Designing a minibinder against adenylyl-sulfate kinase

The target is adenylyl-sulfate kinase from Cytophagales.

Target sequence: MNKCIWLLGLSGAGKSSISLELKQILISSGLKCLILDGDLLRKGINSNLGFSEADRFENIRRAAELAKLFLEEGYWVIVAMITPMEAMRENNRQILQNQYVEVFVNTPLEICIERDPKGLYQKVKQLEIQYFTGIDSPFEIPKHAHLTVDTAYLSIEESAKLIFNQVIEN

Starting binder, our first template: SLDEAYERYLAEMPDEDRKYLRIAYEDTRAHGERKGQSEKTQELQFEMIAGKLLLIAQGKSADDYEYTPEQRAYLAQ

A model of the two together, with the target as the first chain:
Amino acid sequence: MNKCIWLLGLSGAGKSSISLELKQILISSGLKCLILDGDLLRKGINSNLGFSEADRFENIRRAAELAKLFLEEGYWVIVAMITPMEAMRENNRQILQNQYVEVFVNTPLEICIERDPKGLYQKVKQLEIQYFTGIDSPFEIPKHAHLTVDTAYLSIEESAKLIFNQVIEN
Amino acid sequence: SLDEAYERYLAEMPDEDRKYLRIAYEDTRAHGERKGQSEKTQELQFEMIAGKLLLIAQGKSADDYEYTPEQRAYLAQ
Repeated sequence: MNKCIWLLGLSGAGKSSISLELKQILISSGLKCLILDGDLLRKGINSNLGFSEADRFENIRRAAELAKLFLEEGYWVIVAMITPMEAMRENNRQILQNQYVEVFVNTPLEICIERDPKGLYQKVKQLEIQYFTGIDSPFEIPKHAHLTVDTAYLSIEESAKLIFNQVIEN
Repeated sequence: SLDEAYERYLAEMPDEDRKYLRIAYEDTRAHGERKGQSEKTQELQFEMIAGKLLLIAQGKSADDYEYTPEQRAYLAQ
């Protein structure tokens, strides 16, 4: 059964890098796969959404609906989105049900700030961005994730292989 | 035809979302060629996916999609 592999975690945690490596593994195994990246979704389907609590929830809901649509077409779907609140994750479970695999990309905030791959933490420091998750907007530690990936101890490749082994074994 | 349906939905889809429509189109065509499906079957399959995608792009639910009589007949097979 194909799965929606939902990578959640702070900005800069490694979700995008892990998603790319994981997609390569899935394709190499003969599986159809696509990635839904939160930054790219905000340039398209979610471009009319701001950063209010309601808009952040709607952002996640639309991604789950899109994932469900492509799951029905036989795709494996990787979602790379912060997904900061448990209510969002619970809604994902309702929409995607037994095809939903929640993966916490656990990278400490300090490491995310040091990496700052998108320059976003620098912009927060310069007050160019407000309500940034993990700084002045909350991130709830997931209580029901199917897998936690500790990026302090695992490379991108090791993280993707761990996720792959988890989802292929059911 | 599948190509005519694709062009119609491209016109309605925001530029940034067209990649999802292209994925659905290419997958529908490739599957139809492998299975020997008629062009009409490919068109119906694509229109259902594309219509749901457009609803999602509008902030609605794919569950709100209203099937045409022809699509309902196809699904009943």

Every structure and outcome here is a computed prediction, and none rests on a measured affinity.

Are the binder substitutions A24I and Q45R expected to enhance or reduce affinity?

Result: Expected to enhance it greatly. Neither original residue makes steady contact. Now Ile24, on binder helix 2, rests against target Phe70, and Arg45, on helix 3, forms a salt bridge with target Glu73. Binder Tyr20 also reaches target Leu34. Nonpolar packing and charge pairing may both contribute. This mutant becomes the template.

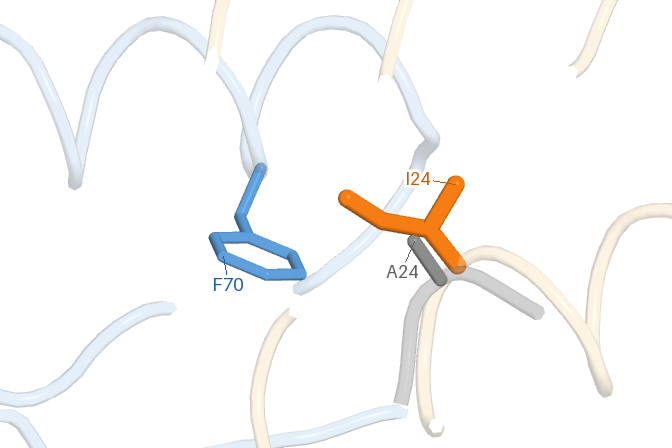
A24I beside target Phe70, with the old side chain gray, the new one orange and target residues blue. Each close-up shows one of several predicted models, with close polar atoms joined by dashes; the description keeps to bonds found in a majority of the models.

Does the I49Q, L53F mutant lose affinity?

Result: Yes, a large loss is predicted. Binder Ile49 and Leu53, on helix 3, both cover target Leu69. Gln49 instead hydrogen-bonds to target Glu73, while Phe53 meets target Leu66, which loses contact with binder Tyr20 and Ile56. Disrupted nonpolar packing probably outweighs the new bond, and the template stays.

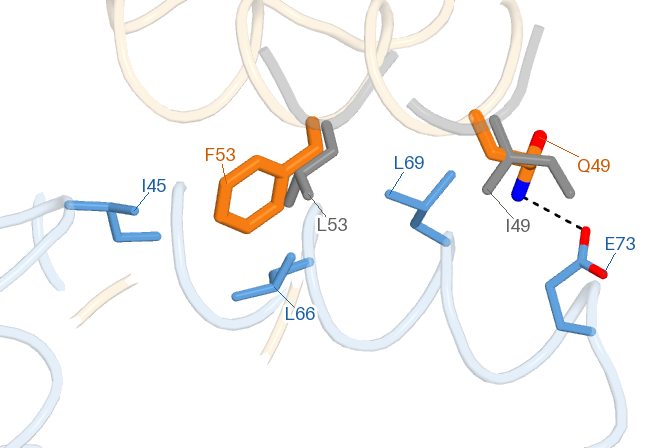
I49Q and L53F with target Leu66, Leu69 and Glu73.

Good or bad for binding: L21V, D27S and A62Q?

Result: Predicted to be good. In the binder's loop, Ala62 only grazes target Glu65, whereas Gln62 hydrogen-bonds to its side chain and backbone and lies against target Leu69. Binder Ser27 gives up the aspartate's salt bridge to target Lys32, and position 21 stays off the interface. The loop contacts may explain the gain. All three substitutions enter the template.

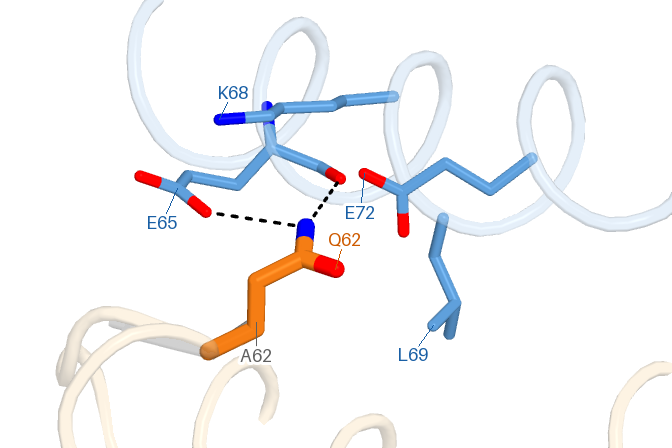
A62Q with target Glu65 and Leu69.

Should we expect D17Y, R45N and K60Y to raise or lower affinity?

Result: Expected to lower it sharply, with no reliable bound structure to inspect. In the template, Asp17 hydrogen-bonds to the backbone of target Ile45, Arg45 pairs with target Glu73, and Lys60 contributes little contact. Removing the two polar anchors is a plausible cause.

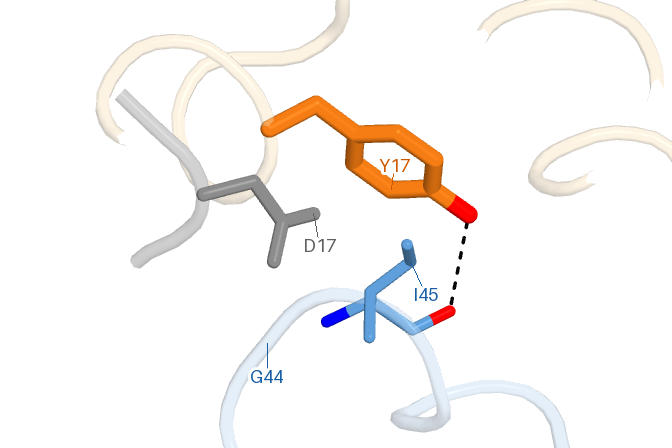
D17Y with target Gly44 and Ile45.

Does the E16S, I23R, I56V mutant lose affinity?

Result: Yes, predicted affinity falls steeply, and the binder cannot be placed with confidence. Template Ile23 sits among target Leu34, Phe70 and Tyr75, probably a poor home for a charge. Shortening binder Glu16 and Ile56 could also weaken packing on target Lys43 and around Leu66, respectively.

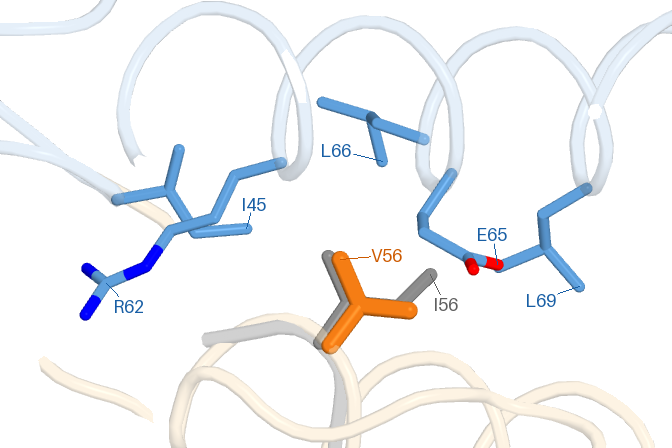
I56V with target Glu65, Leu66 and Leu69.

Are K60R and S61T good or bad for binding?

Result: Neither, by prediction. Before and after, these binder loop residues only skim the target around Arg61 and Glu65, which may be why conservative substitutions matter little. The template is unchanged.

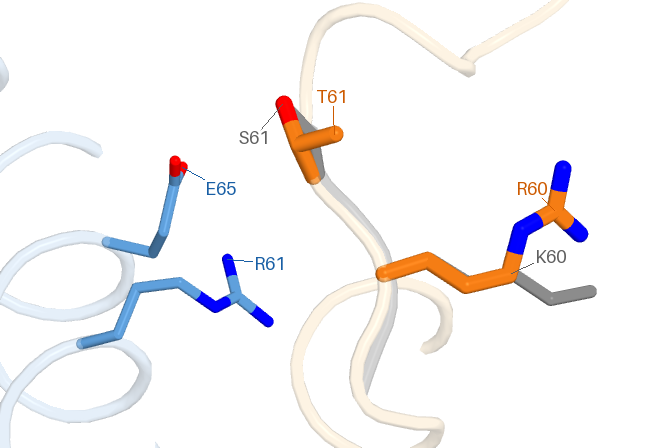
K60R and S61T with target Arg61 and Glu65.

Is Y20I with R45H expected to be affinity-enhancing or affinity-reducing?

Result: Expected to be strongly reducing, with no dependable placement of the binder. Template Tyr20 spans target Leu36, Ile45, Leu66 and Phe70. Isoleucine probably covers less of this patch, while histidine, short and mostly neutral, is unlikely to preserve the salt bridge to target Glu73.

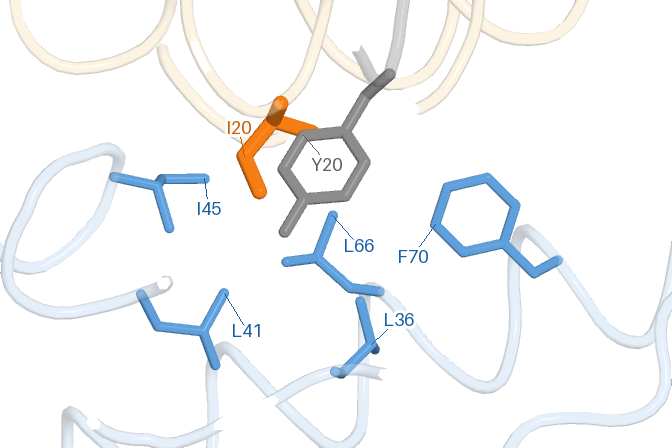
Y20I with target Leu36, Ile45, Leu66 and Phe70.

Do K19G, Y20W and S27D cost the binder affinity?

Result: Yes, a great deal in the prediction. Binder Trp20 keeps most of the tyrosine's partners but misses target Ile45. Asp27 regains the salt bridge to target Lys32, yet sits near the like charge of target Glu73. Gly19 replaces a lysine with little contact, but may loosen binder helix 2.

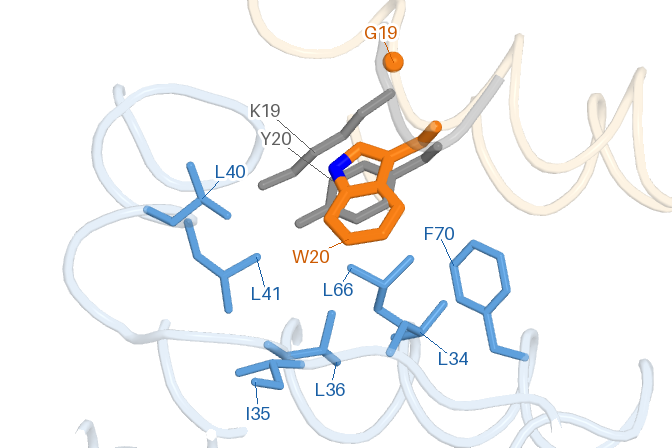
Y20W and K19G with target Leu36, Leu40, Leu66 and Phe70.

Good or bad for binding: K19E, R45K and D63A?

Result: Predicted to be bad. Binder Lys45 keeps the positive charge but loses the bridge to target Glu73, suggesting that arginine's reach and forked tip matter. The other substitutions remove only glancing contacts with target Leu40 and Lys68, though their charge changes could contribute.

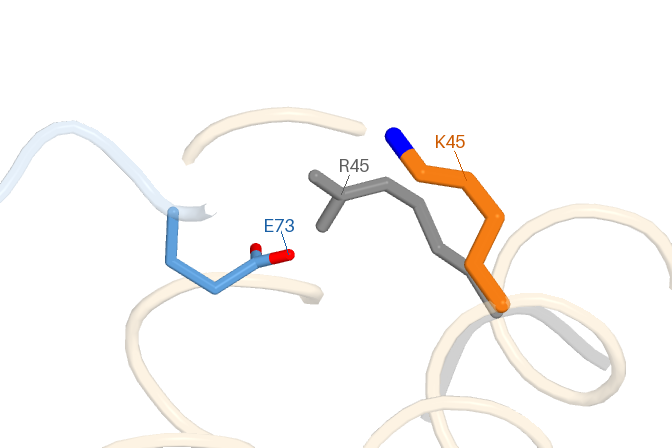
R45K with target Glu73.

Would you expect K19I, I23L and R45A to enhance or reduce affinity?

Result: Expected to reduce it greatly. Binder Ala45 cannot pair with target Glu73, Leu23 keeps target Phe70 and Tyr75 but loses Leu34, and Ile19 finds no steady partner. Binder Tyr20 also leaves target Ile45, so thinner packing may compound the missing salt bridge.

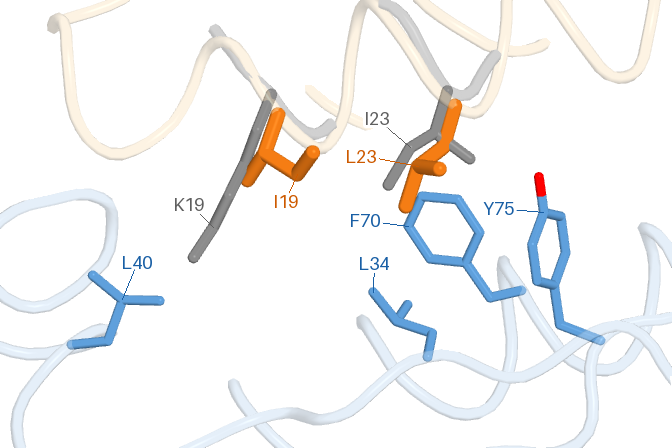
I23L and K19I with target Leu34, Leu40, Phe70 and Tyr75.

Does the K19F, R45H, Q62E mutant lose affinity?

Result: Yes, the predicted loss is large, and the bound arrangement is uncertain. Template Lys19 has little contact to lose, but Arg45 is gone again. Binder Glu62 would also bring a negative charge to target Glu65, where glutamine offers hydrogen bonds.

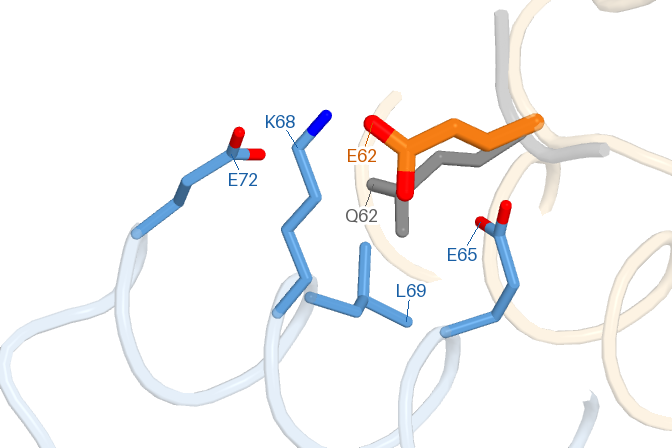
Q62E, overlaid on the template's pose, with target Glu65 and Leu69.

Are K19I, S27N and R45P good or bad for binding?

Result: Predicted to be very bad. Binder Asn27 gains a hydrogen bond to target Lys32, while Ile19 makes no lasting contact. Pro45 removes the bridge to target Glu73 and may distort binder helix 3, since proline cannot donate a backbone hydrogen bond.

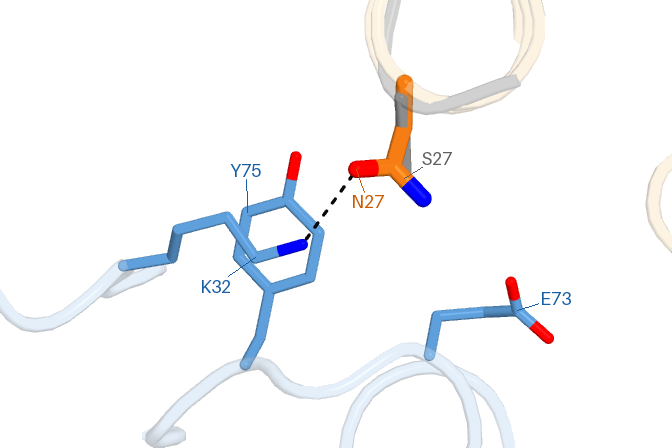
S27N with target Lys32, Glu73 and Tyr75.

Is S27L with A57W expected to raise or lower affinity?

Result: Expected to lower it greatly. Binder Leu27 leans on target Glu73 and Tyr75, which serine only brushes. Trp57, like the alanine before it, contacts target Ile45, but binder Tyr20 loses that residue. Crowding is possible, though the contacts do not clearly explain so large a drop.

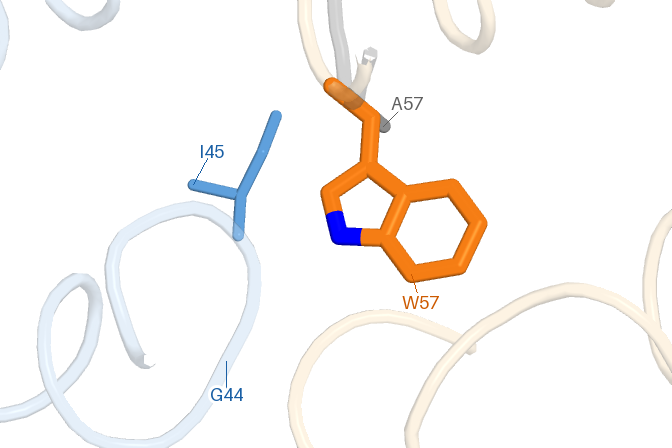
A57W with target Gly44 and Ile45.

Does the D17R, A57E, K60H mutant lose affinity?

Result: Yes, modelled affinity drops sharply. Binder Arg17 abandons target Gly44 and Ile45 for Leu41 and approaches the like charge of target Arg62. Binder Glu57 and Tyr20 also lack the template's packing on target Ile45. A backbone hydrogen bond from binder His60 to target Arg61 apparently cannot compensate.

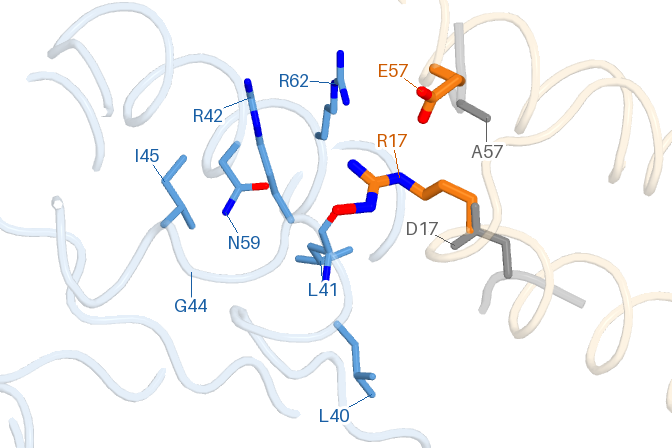
D17R and A57E with target Leu41, Gly44, Ile45 and Arg62.

Good or bad for binding: S27N, T41S and S61T?

Result: Predicted to be good. Where serine hardly reaches, binder Asn27 hydrogen-bonds to target Lys32 and to the side chain and backbone of Glu73, and rests on target Tyr75. A neutral amide can both accept and donate, which probably suits these oppositely charged neighbors. Binder Thr61 settles against target Glu65 as Gln62 loses its hydrogen bonds there, and binder position 41 stays out of contact. No substitution is isolated, and all three join the template.

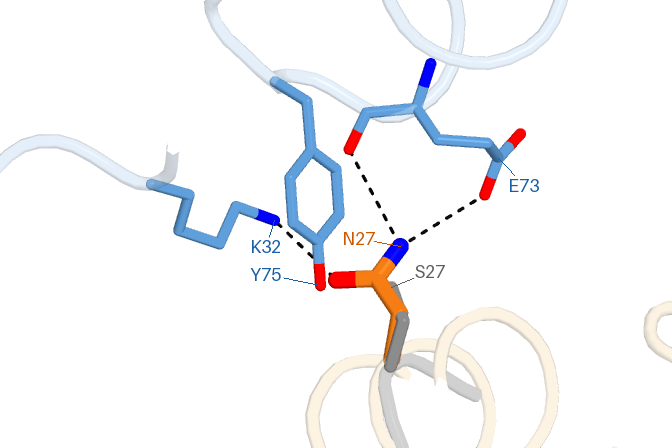
S27N beside target Lys32, Glu73 and Tyr75.

Are D17M, I56N and A57W expected to enhance or reduce affinity?

Result: Expected to reduce it severely, and no trustworthy complex emerges. Template Asp17 and Ala57 both meet target Ile45, while Ile56 lies across target Glu65, Leu66 and Leu69. Losing the aspartate, adding bulk and placing an amide against leucines could each hurt.

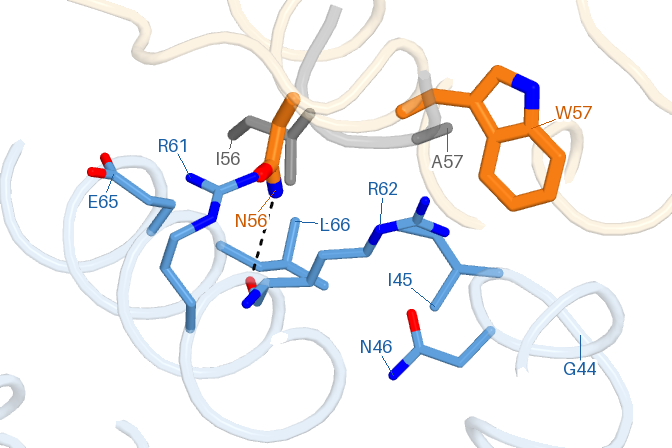
I56N and A57W with target Ile45, Glu65 and Leu66.

Does the E16V, D17N, I24V mutant lose affinity?

Result: Yes, the computed loss is large. Binder Val16 still meets target Lys43 and Gly44, and Val24 still meets target Phe70. Binder Asn17 keeps the hydrogen bond to target Ile45 but not the packing, and Asn27 loses its bond to the backbone of target Glu73. These modest changes do not fully explain the result.

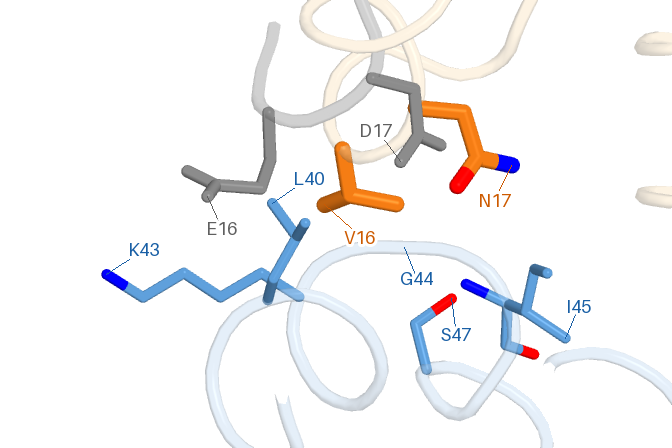
D17N and E16V with target Lys43, Gly44 and Ile45.

The best design overall carries L21V, A24I, D27N, T41S, Q45R, S61T and A62Q. Its interface is confidently modelled, and it is predicted to bind far better than the starting binder.

Final sequence: SLDEAYERYLAEMPDEDRKYVRIIYENTRAHGERKGQSEKSQELRFEMIAGKLLLIAQGKTQDDYEYTPEQRAYLAQ

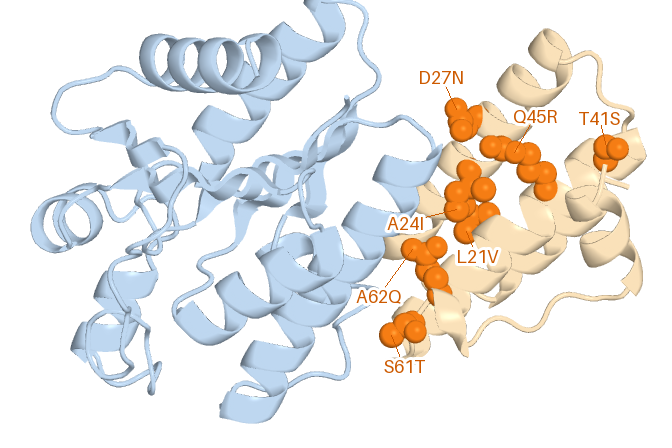
The final complex, with the target pale blue, the binder pale orange and side chains that differ from the start as orange spheres.

What does this target want from a binder? The predictions favor nonpolar cover for target Leu36, Leu66, Leu69, Phe70 and Tyr75, supplied by the ring of binder Tyr20 and isoleucines at 23, 24, 49 and 56. Around that core, they favor binder Arg45 paired with target Glu73, Asp17 and a small Ala57 against target Ile45, and a neutral Asn27 between target Lys32 and Glu73. Binder loop residues Thr61 and Gln62 add packing on target Glu65 and Leu69.

The predictions disfavor every mutant that replaces binder Arg45 or Asp17, even conservatively. They also argue against polar side chains at binder positions 23, 49 and 56, and extra bulk at 20, 53 and 57. Because the substitutions come in groups, each of these preferences remains an inference.